The target was a DUF4367 domain-containing protein from the Asgard group.

Target sequence: MITIVNEDWNVNVMRVFPQLKAENLNREMIEIPSQLRGEINIVMVAFQQWQQGLVDSWVPFLESLIEIHENMDYYELPTIRKMNVLYRRFIDGGMRAGIQSRGTRERTITLYIDKDPFKEALDIVTEETIYVYLIDREGKILWETQGGLSEEKAESLETALGDILGTK

Starting binder: QSFVEYVERLIDRVEDALLARNLRAFAADYIEENPDIDDPAVQRELLRDLPAPTALYFEMSAQGEFVGYDKR

Predicted complex (target, then binder):
């Protein structure tokens, strides 16, 4: 049920990507979104092991976009339940061992979080797909989609980028 | 045989390649962080701590959760 009788809900609160502090695979602590390298950033949220293929489908396209758009970058956010430091080191160590490129390690930020409030903040109702957001450094969600790359999604993002960057 | 070689042989018995890779990374970090690896107390801690990540790995893998990342 939509909560429509509350005047506070009628205040136009822009949906904002949650503020998180997490370590990338180059062992650097990153405050998301404020410390992401782009002025605008694609963040790809994935929940399940098989979904790495969906994330990877975006990467060549996003690499071409960041070559064109100097103030843009992208990140991969494997999202995992909260766990203690012993287990986090175990998972991160294995992920680092599977990634040789420093650039790729820097762009991969593993989230070890309570997924329920995170999903609620983003209106995520299923972990059966990935979620792709274009956000600024304040976390304002400028564009979003779900799933692996398609021609329609690539065109949608390019249109959004044209609108965002053309108004500047 | 050295303790490090003993740990490596334990991990070599692991059939799941991704689990084995995760365990090798975990053990290597542990040994590097504990320069007194010949201390029996340090050795006992590592051996005690290896089974817990293994059990977690299988639980997470069975649920389809991330247990690794592999870029080629």
């Amino acid at each position: 049920m939509i909560t429509i009788v509350n005047e506070d809900w009628n205040v136009n609160v822009m949906r904002v990507f949650p503020q998180l502090k997490a370590e990338n695979l180059n062992r650097e602590m990153i405050e998301i979104p404020s410390q992401l390298r782009g002025e605008i950033n694609i963040v790809m949220v994935a929940f399940q092991q098989w979904q790495q293929g969906l994330v990877d489908s975006w990467v060549p396209f996003l690499e071409s976009l960041i070559e064109i758009h100097e103030n843009m970058d992208y990140y991969e956010l494997p999202t995992i339940r909260k766990m203690n430091v012993l287990y986090r080191r175990f998972i991160d160590g294995g992920m680092r061992a599977g990634i040789q490129s420093r650039g790729t390690r820097e762009r991969t930020i593993t989230l070890y979080i309570d997924k329920d409030p995170f999903k609620e903040a983003l209106d995520i109702v299923t972990e059966e797909t990935i979620y792709v957001y274009l956000i600024d450094r304040e976390g304002k969600i400028l564009w979003e989609t779900q799933g692996g790359l398609s021609e329609e999604k690539a065109e949608s993002l390019e249109t959004a980028l044209g609108d965002i960057l053309g108004t500047k | 045989q050295s303790f490090v070689e003993y740990v490596e042989r334990l991990i070599d018995r692991v059939e799941d390649a991704l689990l084995a890779r995760n365990l090798r990374a975990f053990a290597a970090d542990y040994i590097e962080e504990n320069p007194d690896i010949d201390d029996p107390a340090v050795q006992r801690e590592l051996l005690r701590d290896l089974p817990a990540p293994t059990a977690l790995y299988f639980e997470m893998s069975a649920q389809g959760e991330f247990v690794g990342y592999d870029k080629r």

All structures and changes in binding described here were predicted by computer, and none was measured experimentally.

## Mutant 1: R21Q and D70P

The replacements R21Q and D70P together improved predicted binding, and this mutant became the working design. In the binder's second helix, Q21 kept the arginine's hydrogen bond to the backbone of target G94 and its contact with A97, so neither required a positive charge. In the binder's tail, P70 gave up a backbone hydrogen bond to target Q52, which bonded to binder Y69 instead. Binder R72 gained a salt bridge to target D56 and a backbone bond to G98. Proline may have steadied the tail, although neither replacement was tested alone.

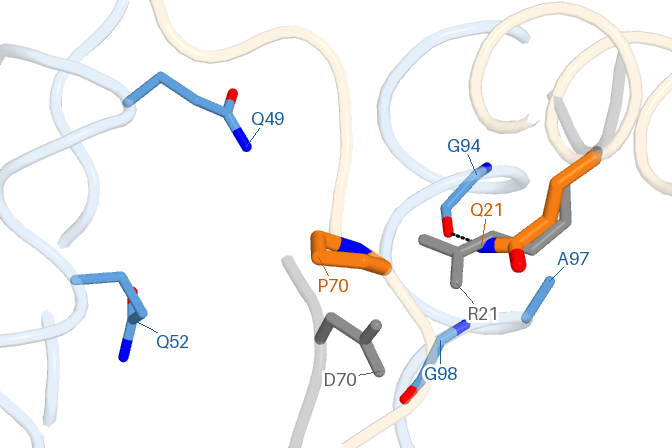
R21Q and D70P near target Q49, Q52, G94, A97 and G98, with old side chains in gray, new ones in orange and target residues in blue. In every panel, a dashed line is a polar contact in that particular model; some don't hold up in repeat predictions, and the text doesn't count them.

## Mutant 2: N22A, E59R and E65D

With N22A, E59R and E65D, the binder was predicted to bind more weakly, and the mutant was dropped. Binder E59, in the third helix, and E65, in the tail, had both formed salt bridges with target R81. Arginine brought a like charge, aspartate had a shorter reach, and both bridges disappeared. Leaving R81 without these partners was a plausible cost, though binder A22 also lost the asparagine's contact with target G94.

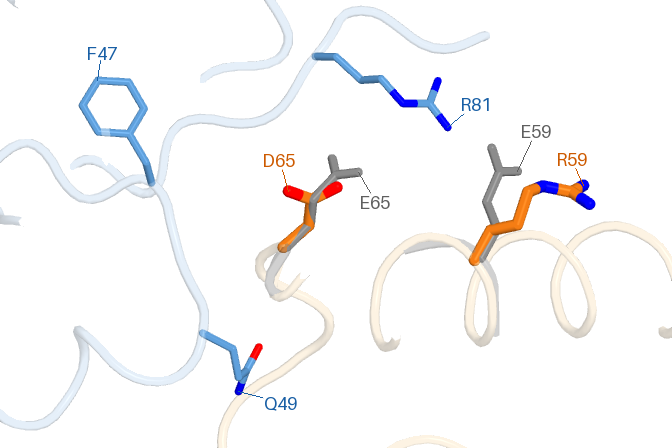
E65D and E59R with target F47, Q49 and R81.

## Mutant 3: N22S, D29E and D49N

The combination of N22S, D29E and D49N outperformed the working design in silico and took its place. Binder S22 still lay against target F90 but no longer reached G94. Binder E29 preserved the salt bridge to target R27, while N49 lost the aspartate's faint contact with target L86. The longer glutamate may have made its bridge more comfortably, but these small differences did not clearly explain the gain.

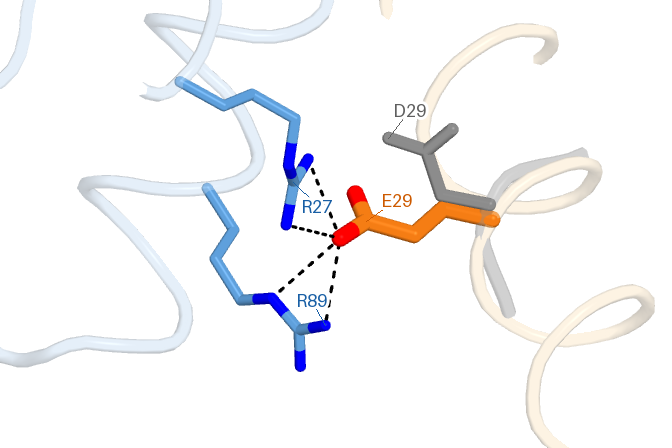
D29E beside target R27 and R89.

## Mutant 4: L56V, F66Y and G68Q

Introducing L56V, F66Y and G68Q sharply reduced predicted binding, so none was kept. In the third helix, the smaller V56 retained target Y87 but lost M83. Binder Y66 occupied the same site as the phenylalanine, among target F47, P78, I80 and M95, and added a hydrogen bond to Q52. Binder Q68 placed a side chain against target G94, whose backbone bond to binder Q21 was lost. Crowding where glycine had been, or thinner packing at position 56, could have been responsible.

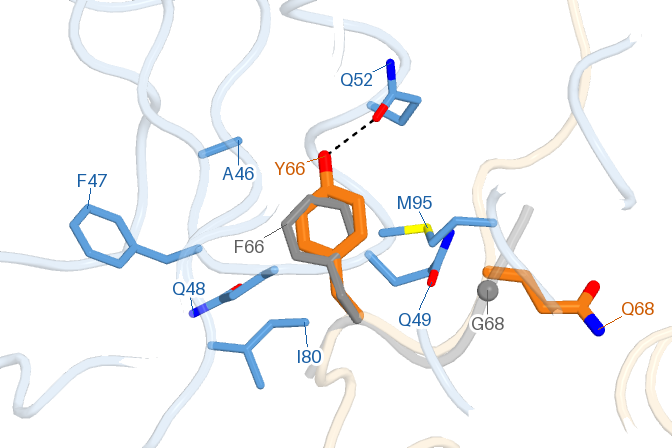
F66Y and G68Q among target A46, F47, Q48, Q49, Q52, I80 and M95.

## Mutant 5: A25Y and M60D

The pair A25Y and M60D was predicted to be deleterious and was set aside. Binder Y25 reached beyond target G93 to R96 and A97, hydrogen bonding to R96. Binder D60 exchanged the methionine's contact with target M83 for a hydrogen bond to Y87 and a salt bridge to R81, while binder E59 lost its own bridge to that arginine. The added polar bonds may not have repaid the cost of stripping water from a carboxylate beside a hydrophobic patch.

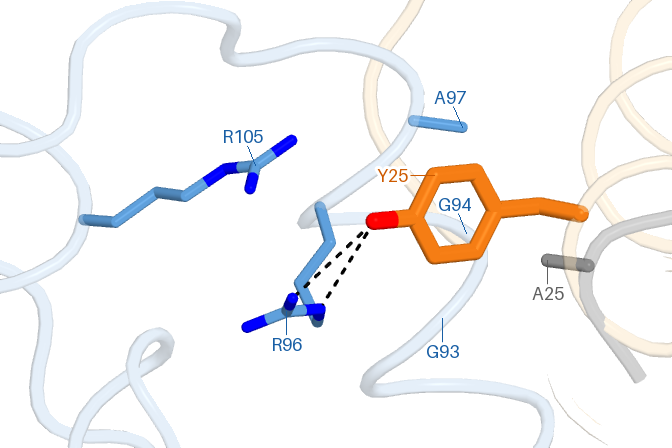
A25Y alongside target G93, G94, R96, A97 and R105.

## Mutant 6: L56F and Q63E

After L56F and Q63E, the modelled interface deteriorated, and the working design stood. Binder F56 kept the leucine's contacts with target M83 and Y87 and extended to I91, but binder M60 lost its contact with M83. This suggested that the ring competed with its neighbour for room. Binder position 63 made no consistent contact as either residue, although an effect of its new charge could not be excluded.

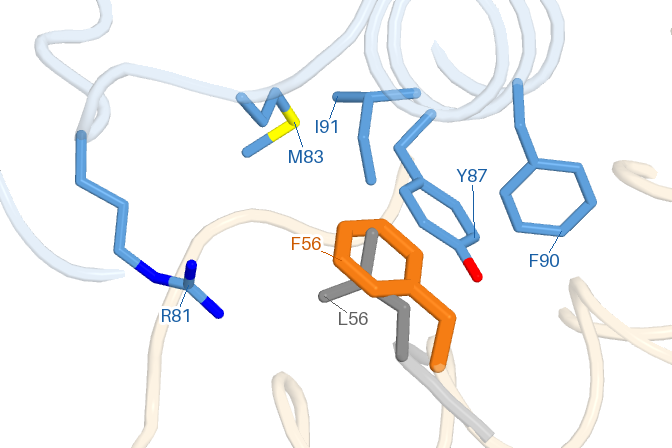
L56F with target R81, M83, Y87, F90 and I91.

## Mutant 7: P53L

The single mutant P53L was predicted to bind more tightly and became the working design. Proline, in the binder's third helix, had touched only target F90, whereas leucine spread across L86, Y87 and F90. Fuller coverage of this hydrophobic helical face was the likely reason, and leucine also generally suits a helix better. Elsewhere, binder A52 lost contact with target Y87, and binder Y69 gained a backbone hydrogen bond to target G94.

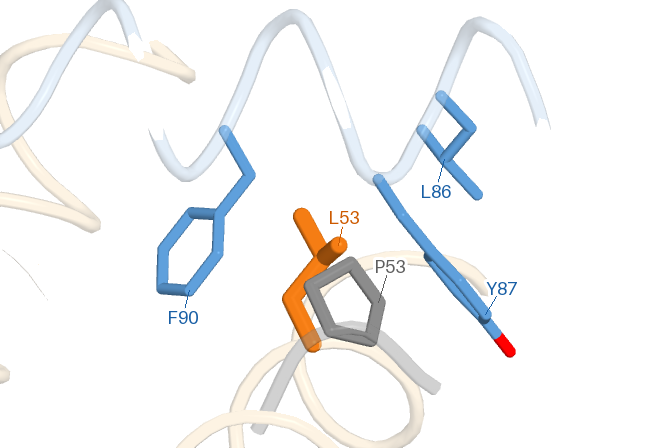
P53L facing target L86, Y87 and F90.

## Mutant 8: L56Y, Y57F and K71L

Together, L56Y, Y57F and K71L underperformed by a wide margin in silico and were discarded. Binder Y56 added contact with target M83 and a hydrogen bond to R81, binder F57 reached target Y87 and I91 as well as F90, and binder L71 rested on target G98. However, binder E59 lost its bridge to R81, M60 lost target I91, and Q21 lost its bond to target G94. As with phenylalanine, a ring at position 56 may have displaced useful neighbours.

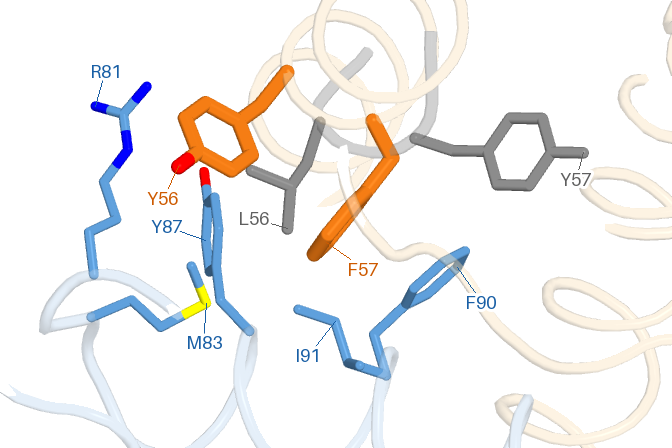
L56Y and Y57F near target R81, M83, Y87, F90 and I91.

## Mutant 9: E65G and K71L

E65G and K71L left predicted binding essentially unchanged, and neither was carried forward. Glycine removed the salt bridge between binder position 65 and target R81, while binder L71 again lay against target G98. The bridge therefore looked dispensable with binder E59 still present, unless the leucine compensated for it. The result also made K71L an unlikely sole cause of the previous mutant's decline.

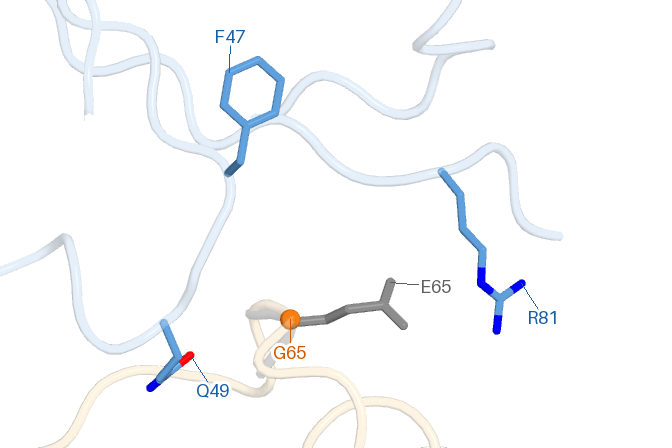
E65G beside target F47, Q49 and R81.

## Mutant 10: L53F and Y69R

The replacements L53F and Y69R were predicted to be neutral as a pair, leaving the working design in place. Binder F53 covered target L86, Y87 and F90, as leucine had. Binder R69 lost the tyrosine's hydrogen bond to target Q52 but still lay along Q52, M95 and I99. It formed a salt bridge with target E76 as binder R72 lost its own, so the new pairing probably amounted to an exchange of partners.

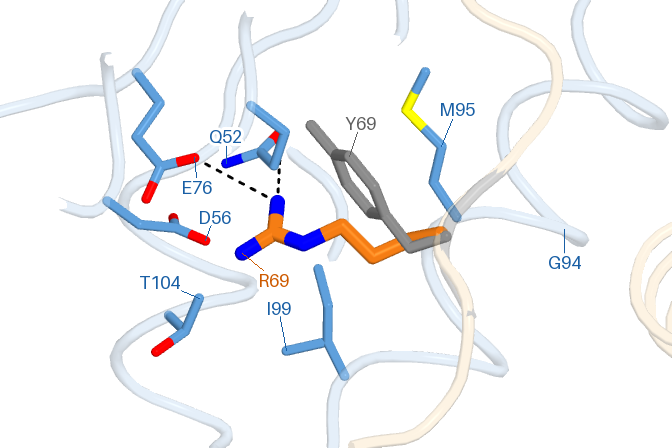
Y69R among target Q52, D56, E76, G94, M95 and I99.

## Mutant 11: F66Y and Y69M

With F66Y and Y69M, the modelled interface was about as good as before, and the mutant was not adopted. Binder Y66 kept the phenylalanine's contacts and took over hydrogen bonding to target Q52. Binder M69 lost the tyrosine's hydrogen bonds but preserved its packing against target Q52, M95 and I99. Tyrosine thus seemed tolerable at position 66, which shifted suspicion in mutant 4 toward L56V or G68Q.

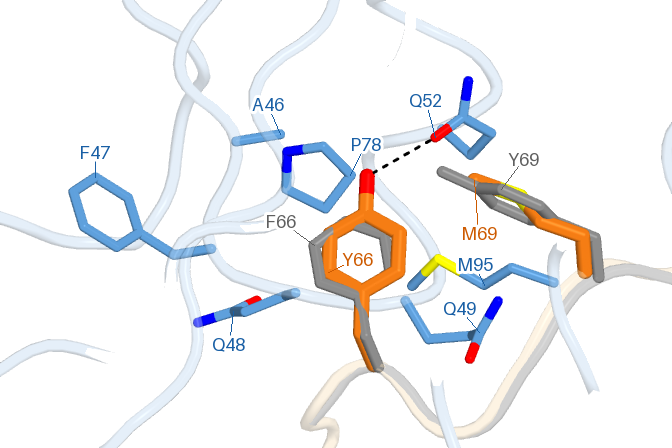
F66Y and Y69M with target A46, F47, Q48, Q49, Q52, P78 and M95.

## Mutant 12: Q21R, Y30F and L53A

The mutant carrying Q21R, Y30F and L53A was predicted to bind more weakly and was rejected. Binder A53 reached only target F90, giving up L86 and Y87. Since leucine alone had helped here, its removal was the most likely cause. The other replacements may have contributed, as binder R21 lacked the hydrogen bond to target G94 and binder F30 lost a glancing contact with target R89.

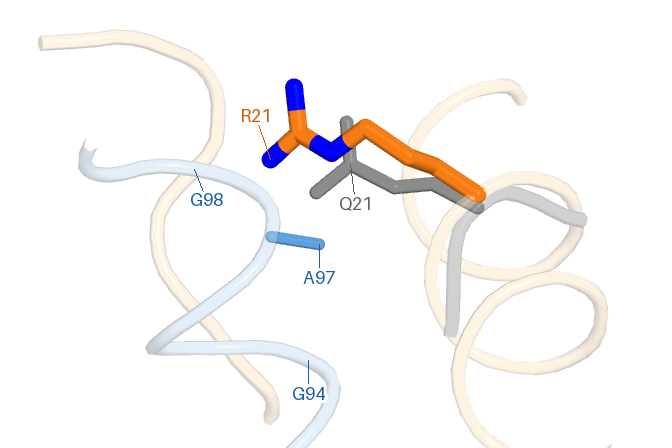
Q21R next to target G94, A97 and G98.

## Mutant 13: L18F

On its own, L18F reduced predicted binding, so leucine stayed. Binder L18, in the second helix, had only grazed target Q49, and phenylalanine found no lasting contact. The backbone hydrogen bond between binder Y69 and target G94 also disappeared. The larger ring may have disturbed the seating of the tail, but its direct contacts offered little explanation.

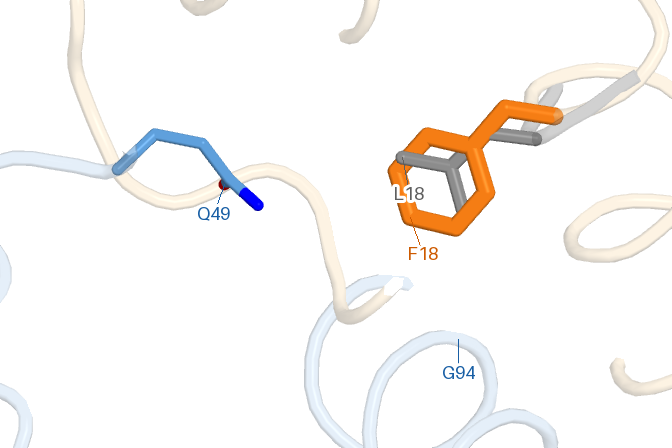
L18F with target Q49 and G94.

## Mutant 14: S22P and L53R

S22P with L53R was predicted to be strongly deleterious and was not retained. Binder P22 touched target F90 and G94, but proline lacks the backbone hydrogen that a helix normally uses for bonding. Consistent with a distorted second helix, binder Q21 lost its bond to target G94 and binder F26 lost target L86. Binder R53 also left L86 and brought a charge to target Y87 and F90. Either replacement could have done substantial harm.

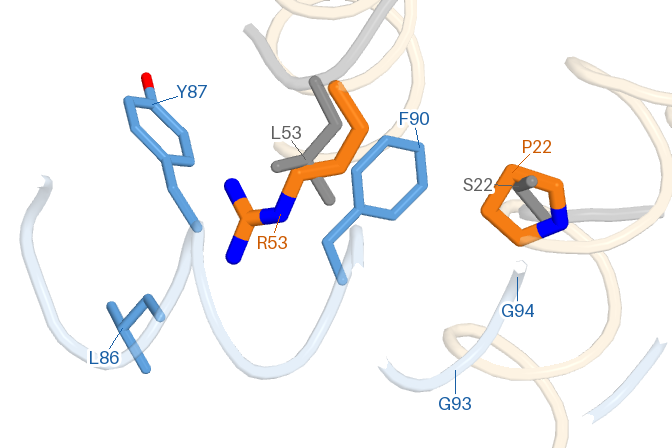
L53R and S22P along target L86, Y87, F90, G93 and G94.

## Mutant 15: K71E

The charge reversal K71E made no appreciable difference to predicted binding, and the working design kept lysine. Both side chains merely brushed target A97, G98 and Q100, and no other contacts changed. Binder K71 had bridged to target D56 and E76 in the starting design, but binder R72 now filled that role, which probably explained the indifference to charge.

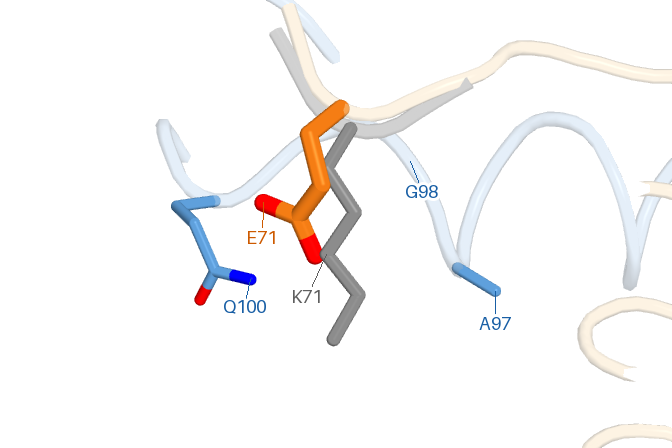
K71E near target A97, G98 and Q100.

## Mutant 16: S22N and F26L

Combining S22N and F26L gave a mutant that underperformed in silico and was dropped. Binder N22 regained contact with target G94, and binder L26 still met target L86 and F90, while binder Y69 lost its backbone bond to G94. Leucine may have covered the patch less fully than the aromatic ring. However, S22N also undid part of mutant 3, so the cause remained unresolved.

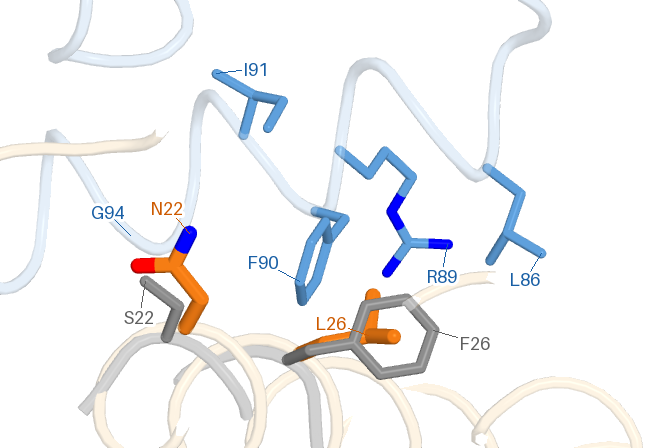
F26L and S22N beside target L86, R89, F90, I91 and G94.

## Mutant 17: Y69F

Y69F alone was predicted to be neutral, and tyrosine was retained. Removing the hydroxyl cost the hydrogen bond to target Q52, but the ring kept its contacts with Q52, M95 and I99, and the backbone stayed bonded to target G94. Together with the arginine and methionine variants, this suggested that binder position 69 mainly needed enough nonpolar surface to cover that site.

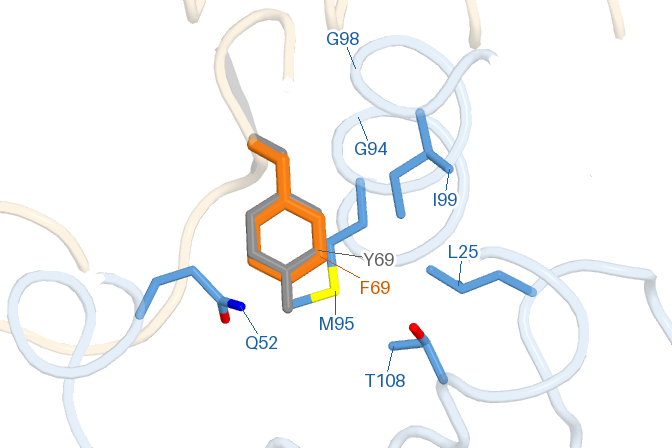
Y69F among target L25, Q52, G94, M95, G98, I99 and T108.

## Mutant 18: L23K, E29W and K71D

Under L23K, E29W and K71D, the modelled interface deteriorated severely, and all were discarded. Binder K23 lost the leucine's contact with target F90, and binder W29 traded the salt bridge to target R27 for contact with A97. The binder shifted on the target, with its Q21 and S22 losing their partners. Because position 71 had already tolerated an acid, the replacements in the second helix were the likelier causes.

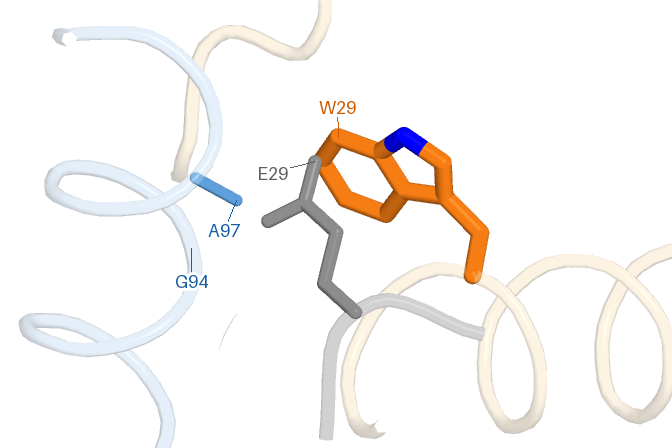
E29W near target G94 and A97, with the old binder superimposed on the new pose.

## Mutant 19: E65L and P70N

With E65L and P70N, predicted binding fell, and the working design was kept. Binder L65 lost the bridge to target R81, and binder N70 only skimmed target Q52 and G98. Binder Y69 lost its bonds to target Q52 and G94, bonding to E76 instead, and binder R72 left target I99. Since glycine had been tolerated at position 65, a tail loosened by losing proline was a plausible, unproven explanation.

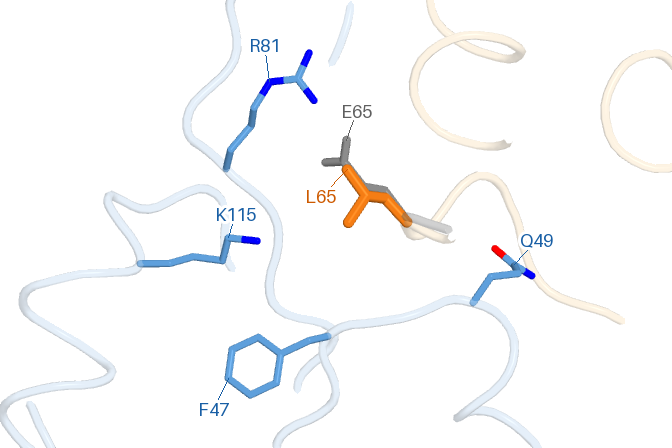
E65L with target F47, Q49, R81 and K115.

## The final design and what the predictions favored

The best design overall was mutant 7, which carried R21Q, N22S, D29E, D49N, P53L and D70P. It was predicted to bind far more tightly than the starting binder, and its interface was modelled with confidence.

Final binder: QSFVEYVERLIDRVEDALLAQSLRAFAAEYIEENPDIDDPAVQRELLRNLPALTALYFEMSAQGEFVGYPKR

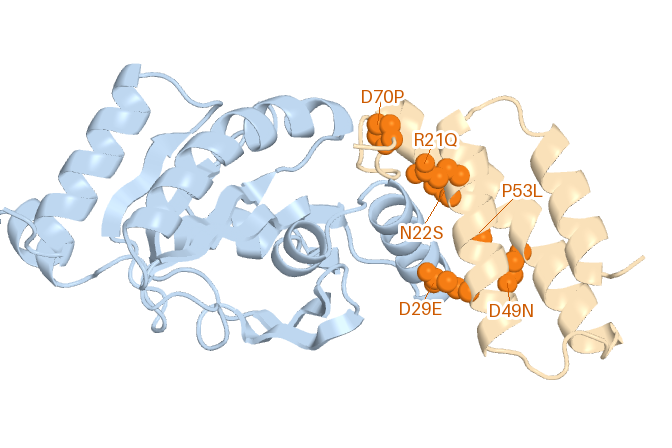
The final complex, with the target in pale blue, the binder in pale orange and side chains that differ from the start as orange spheres.

The predictions favored hydrophobic cover for target L86, Y87 and F90, supplied by binder L23, F26, L53, L56 and Y57, with M60 extending it to target M83 and I91. The clearest evidence was at position 53, where leucine helped by itself and phenylalanine appeared acceptable. Around this patch, binder E29, E33 and E59 paired with target R27, R89 and R81, respectively, and binder Q21 bonded to the backbone of target G94.

In the tail, the favored designs had an aromatic residue at position 66, glycine at 68, a large side chain with nonpolar surface at 69 and proline at 70. The backbone of binder G64, V67 and G68 bonded to target Q49, and binder R72 paired with target D56 and E76. The hydroxyl of binder Y69, the charge at 71 and possibly the acid at 65 mattered little.

The predictions disfavored phenylalanine at binder position 18. They also disfavored mutants with charges at 23, 53 or 60, alanine at 53, arginine at 59, proline at 22, or valine or an aromatic ring at 56, although these were tested only alongside other replacements. Additional contacts often came at a neighbour's expense, and the modelled interface generally fared best when the hydrophobic patch was filled without displacing the residues around it.